The target is the sensor of ECF-type sigma factor, from Bacteroidota.

Target sequence: MKTRIAFFIILVSSAFTAQSQDKVMLEMLKRDLKAETRAIVAEAMNVAPAKETEFWRVYSEMEVELDALIDKRAGNIQKFAENYTNLTDDVIDDLAKTYFDIEATRLKIFKKYYKRMTKIIGKKPAARFIQIMDQIQLLIDVQIAAEEPLIE

Starting binder sequence: MKSKNKFKIRLIRLMLTIVKYKKEMLKKMFKKSKDKSKKSIKEFNKRLSKLNKLEKKLRKLKREIKKEDEK

All structures and binding effects described here are computed, not measured.

Q: In the starting binder, our first reference, Arg13 forms a salt bridge with target Glu36, and Ile18 rests against target Leu33, Ile140 and Gln143. What happens on mutating Arg13 to Glu and Ile18 to Glu?

A: Predicted binding is greatly reduced, and the model cannot place the binder reliably. Probably Glu13 repels the target's Glu36 while Glu18 puts a charge among hydrophobic side chains, though the two effects cannot be separated. Neither mutation is kept.

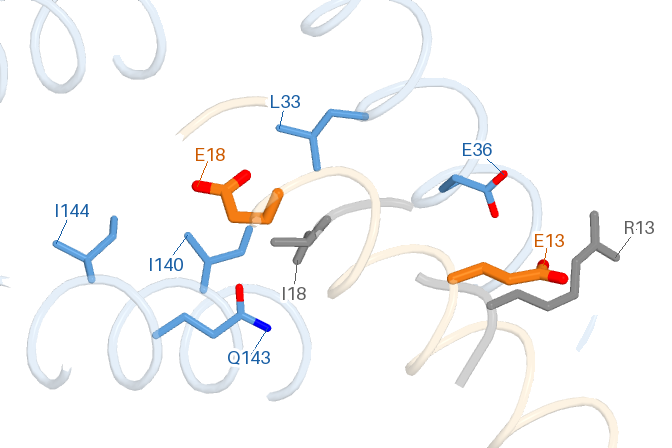
Binder Arg13 to Glu and Ile18 to Glu, with old side chains in gray, new ones in orange, and target Leu33, Glu36, Ile140 and Gln143 in blue. Each close-up shows one of several predicted models, with close polar atoms joined by dashes; some don't hold up in repeat predictions, and the text doesn't count them.

Q: Binder Thr17 touches target Asp32, binder Lys32 pairs with target Asp22, and binder Arg47 lies against target Phe7 and the like-charged Arg4. How does a variant with Thr17 to Asn, Lys32 to Arg and Arg47 to Trp fare?

A: It is computed to be unfavorable, so the reference stands. No dependable bound structure emerges, leaving no contacts to explain the loss or single out a mutation.

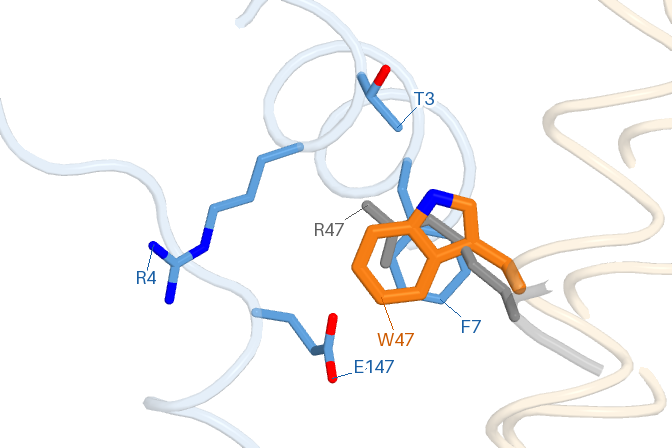
Binder Arg47 to Trp, beside target Thr3, Arg4, Phe7 and Glu147.

Q: What about Ser3 to Ala, where the binder has no lasting target contact, together with Arg13 to Lys at the salt bridge to target Glu36?

A: The pair is predicted to be neutral and is not adopted. Binder Ala3 stays out of the interface, and Lys13 only grazes target Glu36. Contacts from binder Thr17 to target Asp32 and binder Met25 to target Ala15 also disappear, apparently at little cost.

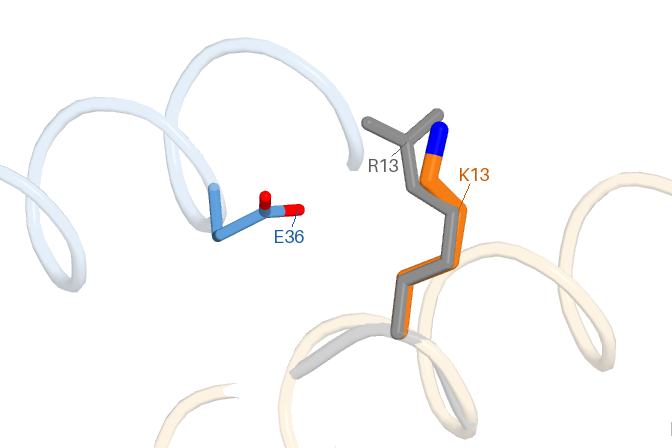
Binder Arg13 to Lys, with target Glu36.

Q: On the binder's first helix, Lys6 touches target Glu43, and Met25 sits against target Leu11, Ala15 and Met25. What follows from Lys6 to Arg plus Met25 to Phe?

A: Predicted binding is improved, and this variant becomes the reference. Binder Arg6 adds a salt bridge to target Glu43, while binder Phe25 meets target Leu11, Met25 and Leu29. Among other shifts, binder Arg47 now pairs with target Glu147. The added charge pairs and a rigid ring in a hydrophobic patch are both plausible sources of the gain.

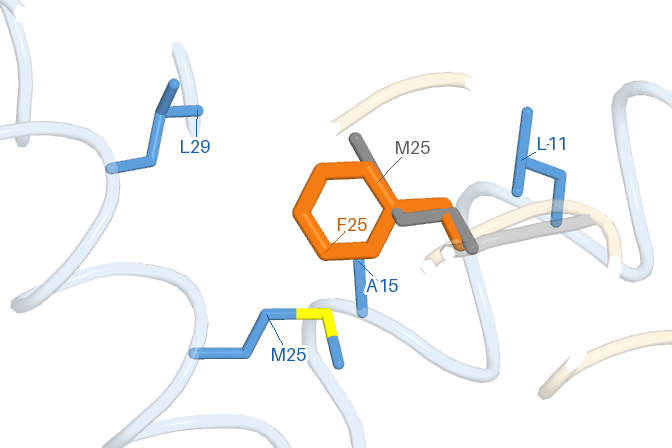
Binder Met25 to Phe, among target Leu11, Ala15, Met25 and Leu29.

Q: Binder Tyr21 contacts target Met25, Met28 and Leu29 and hydrogen-bonds to target Asp32. On the binder's second helix, Glu43 touches target Thr3 and Phe7, while Arg47 bonds to the backbone of target Arg4 and pairs with target Glu147. What do Tyr21 to Phe, Glu43 to Ala and Arg47 to Ile do?

A: They are predicted to destabilize the complex and are dropped. Binder Phe21 retains only target Met25 and Leu29, binder Ala43 hardly reaches the target, and binder Ile47 lies against target Thr3 and Phe7. Losing the polar links, including the hydroxyl's bond to target Asp32, may outweigh the hydrophobic contacts gained.

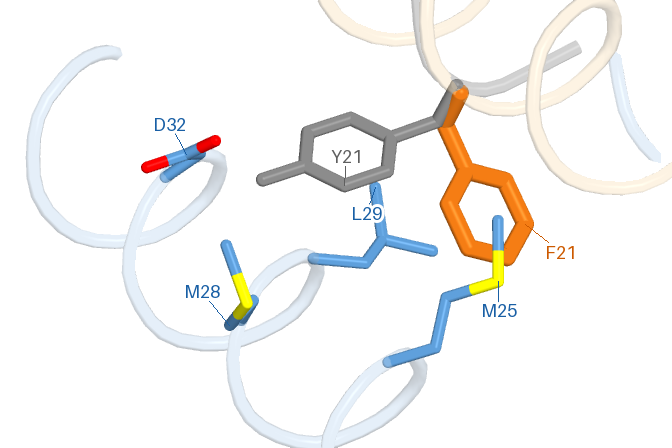
Binder Tyr21 to Phe, with target Met25, Met28, Leu29 and Asp32.

Q: Binder Arg6 pairs with target Glu43, binder Thr17 touches target Asp32, and binder Lys39 brushes target Thr3. What is the effect of Arg6 to Asn, Thr17 to Tyr and Lys39 to Gln?

A: This variant is much less likely to bind, by the model, which finds no convincing arrangement of the chains. Asparagine cannot form the salt bridge, and tyrosine may be too bulky for threonine's place, but both explanations are conjecture. The reference is retained.

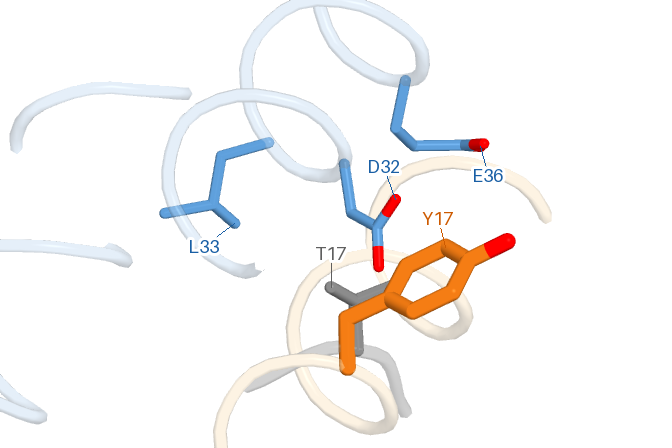
Binder Thr17 to Tyr, near target Asp32, Leu33 and Glu36.

Q: Suppose the mutations are Tyr21 to Lys, replacing the ring that meets target Met25, Met28, Leu29 and Asp32, and Ser33 to Asp, at a binder loop position with no stable target contact. What then?

A: The combination is predicted to be strongly deleterious and is discarded. There is no trustworthy complex to inspect. Lysine could in principle pair with target Asp32, but a flexible, charged chain is probably a poor substitute for a ring against the neighboring hydrophobic residues.

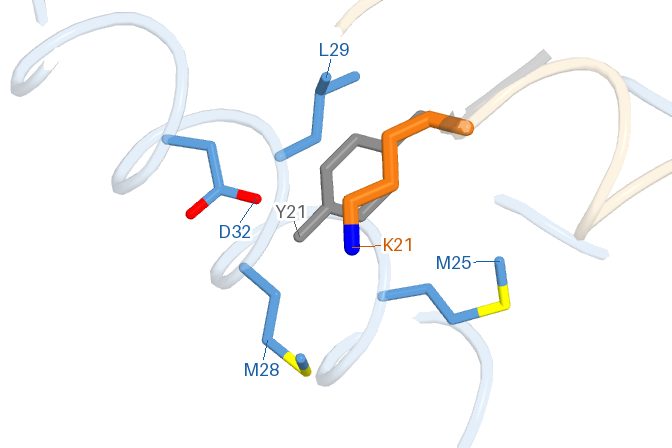
Binder Tyr21 to Lys, with target Met25, Met28, Leu29 and Asp32.

Q: Binder Arg13 still forms its salt bridge with target Glu36. What does Arg13 to Lys do by itself?

A: Predicted binding is essentially unchanged, and arginine stays. The lysine again makes only glancing contact with target Glu36. With no other mutation to mask an effect, this suggests that the bridge contributes little, as is common when water competes for both charges.

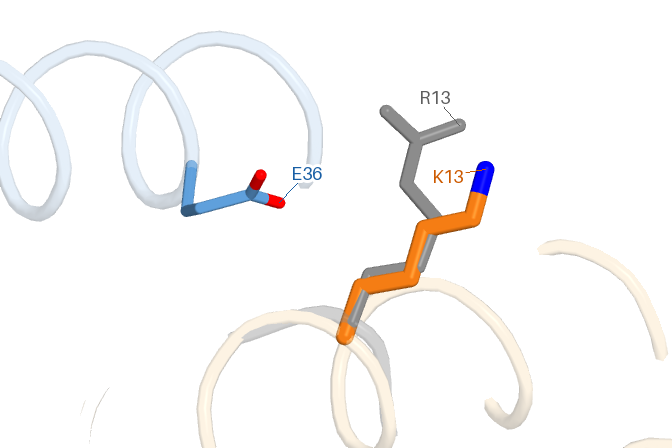
Binder Arg13 to Lys, opposite target Glu36.

Q: Binder Tyr21 hydrogen-bonds to target Asp32, and binder Glu43 lies against target Thr3 and Phe7. How do Tyr21 to His and Glu43 to Asp compare with the reference?

A: They are predicted to be neutral and are not carried forward. Binder His21 preserves the bond to target Asp32 and the contacts with target Met28 and Leu29, while binder Asp43 keeps only target Thr3. Histidine seems able to stand in for tyrosine because it also combines a flat ring with a hydrogen-bond donor.

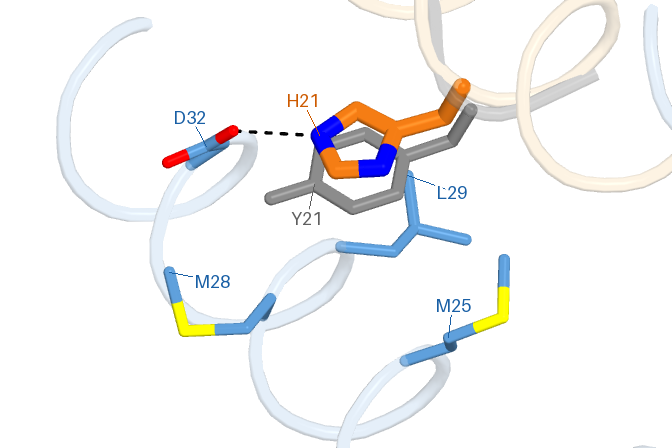
Binder Tyr21 to His, beside target Met25, Met28, Leu29 and Asp32.

Q: Binder Lys22 hydrogen-bonds to target Gln143 and pairs with target Glu147. What if Lys22 to Glu joins Tyr21 to Phe and Glu43 to Gln, at the two binder positions just examined?

A: The variant is computed to be unfavorable and is set aside. Binder Glu22 still bonds to target Gln143 but brings a negative charge close to target Glu147. Binder Phe21 again loses target Met28 and Asp32, whereas binder Gln43 keeps target Thr3 and Phe7. Repulsion, the missing hydroxyl or both could be responsible.

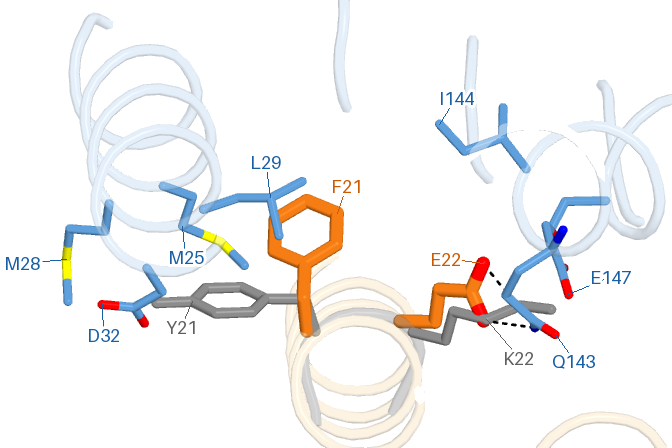
Binder Tyr21 to Phe and Lys22 to Glu, with target residues including Leu29, Asp32, Gln143 and Glu147.

Q: Binder Leu11 touches target Ile40, and binder Arg47 pairs with target Glu147 while sitting near the positive target Arg4. What comes of Leu11 to Gln and Arg47 to Glu?

A: The model rates binding about as likely as before, so the reference holds. Binder Gln11 hydrogen-bonds to target Gln135 and touches target Leu139, while binder Glu47 only skims target Thr3 and Arg4. Gains and losses may cancel, since removing the arginine removes both an attraction and a repulsion.

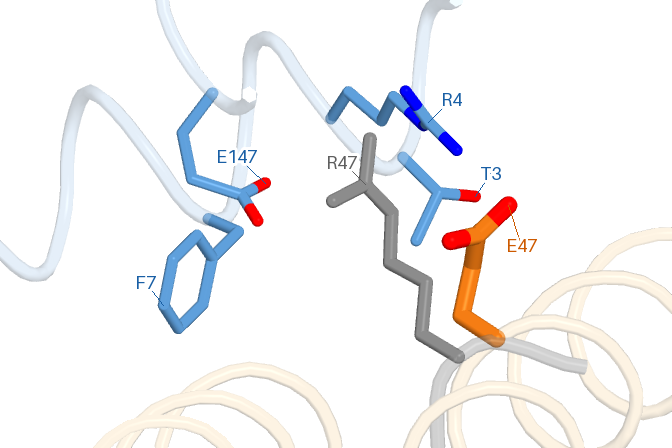
Binder Arg47 to Glu, near target Thr3, Arg4, Phe7 and Glu147.

Q: Binder Arg6 and Lys22 form salt bridges with target Glu43 and Glu147, respectively, and the binder's own Glu43 touches target Thr3 and Phe7. What is expected of Arg6 to Lys, Lys22 to Ser and Glu43 to Asp?

A: Predicted binding is reduced, and none is kept. Both bridges vanish: binder Lys6 simply touches target Glu43, and binder Ser22 contacts target Phe7 instead of Gln143 and Glu147. A new hydrogen bond from binder Asp43 to target Thr3 apparently cannot compensate.

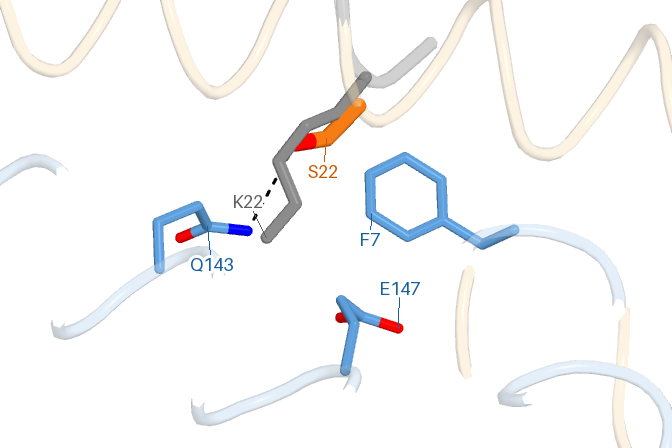
Binder Lys22 to Ser, with target Phe7, Gln143 and Glu147.

Q: Binder Lys28 pairs with target Asp22 and leans on target Met25. How does Lys28 to Glu fare alongside Glu43 to Gln, at the binder position next to target Thr3 and Phe7?

A: The result is predicted to be neutral, leaving the reference in place. Binder Glu28 keeps its contact with target Met25 despite the like charge of target Asp22, and binder Gln43 hydrogen-bonds to target Thr3. Either this salt bridge matters little or the new contacts offset its loss.

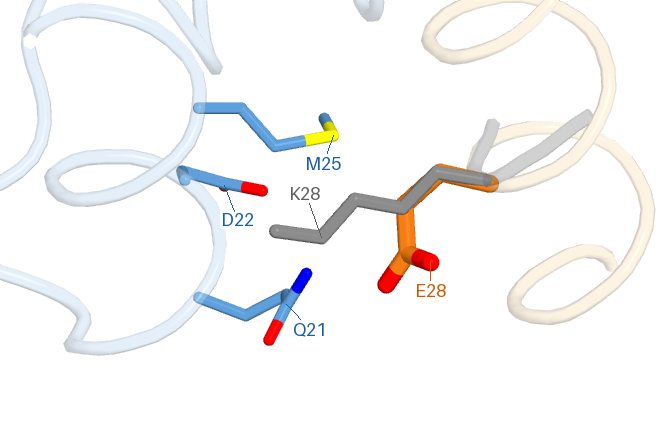
Binder Lys28 to Glu, beside target Gln21, Asp22 and Met25.

Q: Binder Lys22 makes polar links to target Gln143 and Glu147, while Leu54, on the binder's second helix, has no persistent target partner. What happens with Lys22 to Phe and Leu54 to Gln?

A: Together they are predicted to stabilize the complex, and both enter the reference. Binder Phe22 spreads over target Gln143, Ile144 and Glu147, and binder Gln54 now supplies a hydrogen bond to target Gln143. Binder Leu11 and Leu14 also gain target Leu139 and Ile136, respectively. Broader packing may more than replace the salt bridge, although neither mutation is tested alone.

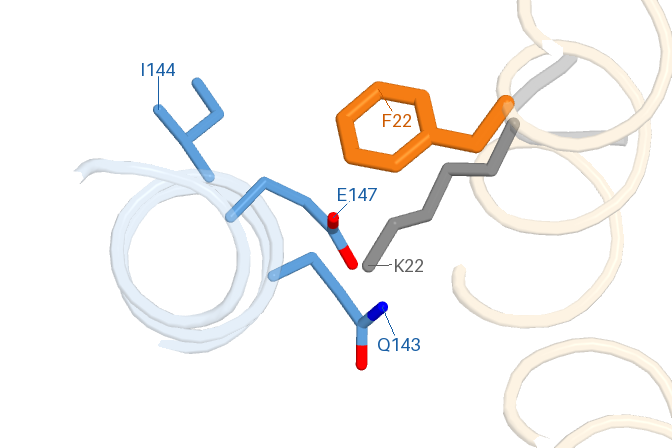
Binder Lys22 to Phe, with target Gln143, Ile144 and Glu147.

Q: Binder Phe7 nestles against target Ile40, Ala44 and Ile132. What does Phe7 to Tyr change?

A: This mutation is predicted to be beneficial and joins the reference. The ring keeps all three contacts, and its hydroxyl hydrogen-bonds to target Gln135. Adding a polar bond while preserving the ring's fit probably explains the gain, which comes even though a few other contacts lapse, including the bridge from binder Arg13 to target Glu36.

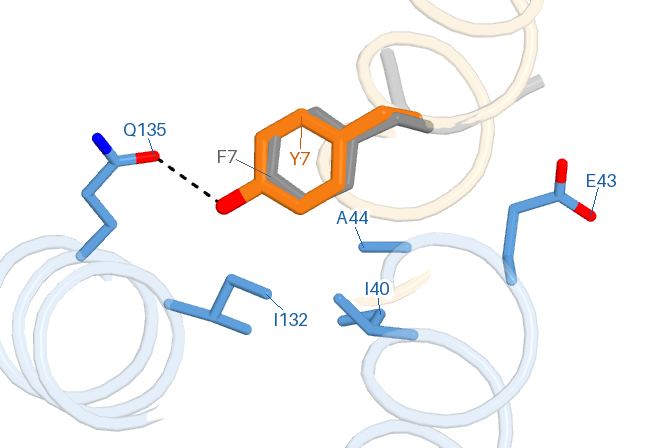
Binder Phe7 to Tyr, among target Ile40, Glu43, Ala44, Ile132 and Gln135.

Q: Binder Leu14 touches target Ile40, Ile136 and Leu139, and binder Tyr21 bonds to target Asp32 and the backbone of target Met28. What about Leu14 to Phe with Tyr21 to His?

A: Predicted binding is about unchanged, and the variant is not adopted. Binder Phe14 adds target Leu33, Glu36 and Ile140 to leucine's partners. Binder His21 keeps the bond to target Asp32 but loses the backbone bond and target Met25. The effects may offset each other, or both may be small.

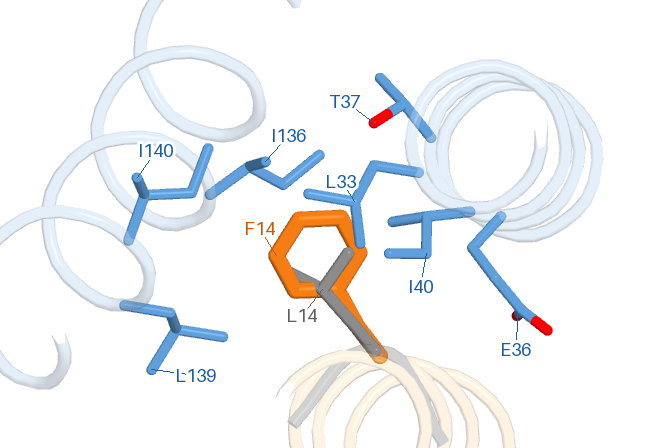
Binder Leu14 to Phe, with target residues including Leu33, Ile40, Ile136, Leu139 and Ile140.

Q: Binder Ile18 contacts target Leu33, Ile140 and Gln143, and binder Met29 contacts target Phe7 and Ile10. What if Leu14 to Phe comes instead with Ile18 to Leu and Met29 to Ala?

A: This variant is computed to be favorable and becomes the reference. Binder Phe14 makes the same broad contacts, now with binder Tyr21 present, and binder Leu18 keeps isoleucine's partners. Binder Ala29 touches target Ile10 and Leu11, and binder Leu26 also reaches target Leu11. A closer hydrophobic fit along the helix is a plausible reason, but the credit belongs to the three mutations as a set.

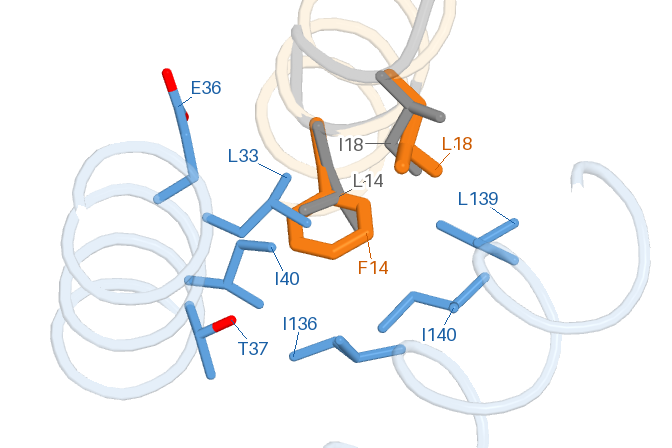
Binder Leu14 to Phe and Ile18 to Leu, with target residues including Leu33, Ile40, Ile136, Leu139 and Ile140.

Q: Binder Tyr7 lies against target Ile40, Ala44 and Ile132 and bonds to target Gln135, while binder Leu11 touches target Ile40 and Leu139. What do Tyr7 to Lys and Leu11 to Ile do?

A: They make the design less likely to bind, by the model, and are dropped. Binder Lys7 retains only target Ala44, and binder Ile11 only target Ile40. The loss probably reflects thinner coverage of this hydrophobic patch and the missing hydrogen bond.

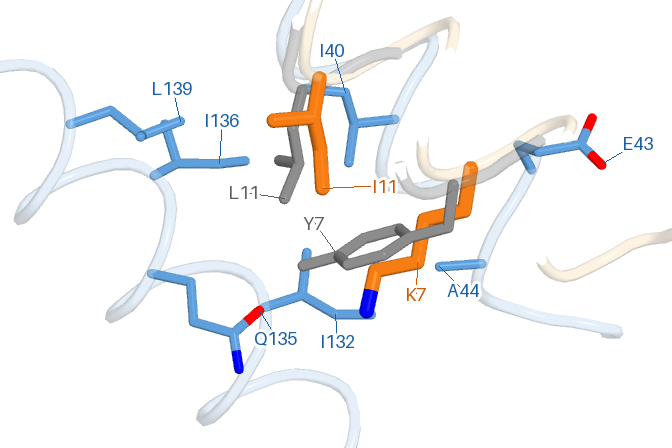
Binder Tyr7 to Lys and Leu11 to Ile, near target Ile40, Ala44, Ile132, Gln135 and Leu139.

Q: Binder Phe30 and Ser40 both touch target Phe7, and binder Lys50 has no regular target contact. How do Phe30 to Tyr, Ser40 to Ala and Lys50 to Arg fare?

A: They are predicted to be neutral, so the reference remains. Binder Tyr30 and Ala40 still meet target Phe7, and binder Arg50 gains a salt bridge with target Glu147. That bridge may add little because binder Arg47 already pairs with the same residue.

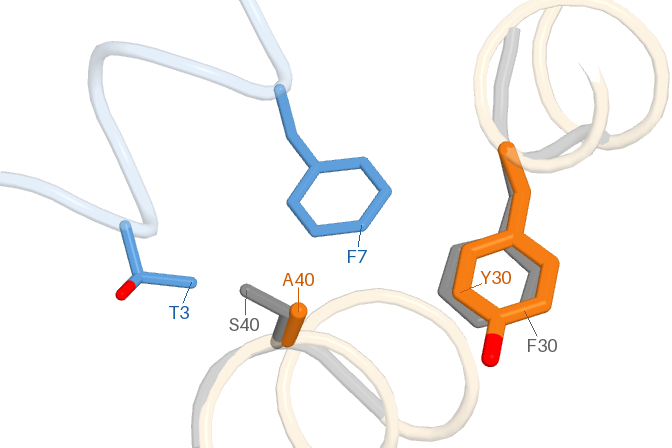
Binder Phe30 to Tyr and Ser40 to Ala, with target Thr3 and Phe7.

The best design overall carries Lys6 to Arg, Phe7 to Tyr, Leu14 to Phe, Ile18 to Leu, Lys22 to Phe, Met25 to Phe, Met29 to Ala and Leu54 to Gln. Its predicted binding is greatly improved over the start, and its interface is modelled with confidence.

Final binder sequence: MKSKNRYKIRLIRFMLTLVKYFKEFLKKAFKKSKDKSKKSIKEFNKRLSKLNKQEKKLRKLKREIKKEDEK

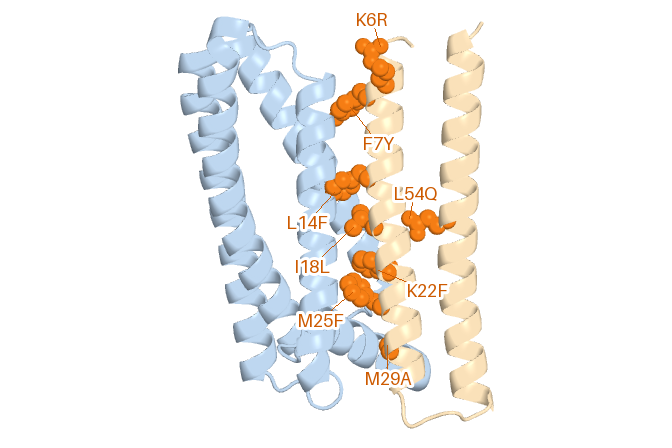
The whole final complex, with the target in pale blue, the binder in pale orange, and side chains that differ from the start as orange spheres.

Against this target, the predictions favor a binder whose first helix presents a long hydrophobic face rich in aromatic rings. In the best combination, binder Phe14 and Leu18 cover the patch around target Leu33, Ile40, Ile136, Leu139 and Ile140. Binder Phe22 reaches target Ile144, binder Phe25 meets target Met25 and Leu29, and a small residue suffices at binder position 29. These choices are supported in groups rather than individually.

At two binder positions, the predictions favor a ring that can also donate a hydrogen bond. Tyrosine at 7, bonding to target Gln135, is the one gain traced to a single mutation. At 21, tyrosine bonds to target Asp32, and histidine appears tolerated. Binder Arg6 opposite target Glu43 and binder Gln54 opposite target Gln143 accompany predicted gains, whereas the salt bridges from binder positions 13, 28 and 47 seem dispensable.

Judging from variants with several mutations, the predictions favor avoiding lysine in place of the rings at binder positions 7 and 21, loss of the donor at 21, and a bulky ring at 17. They also argue against glutamate at binder positions 13 and 18 together, and against an acidic or very short side chain at 22.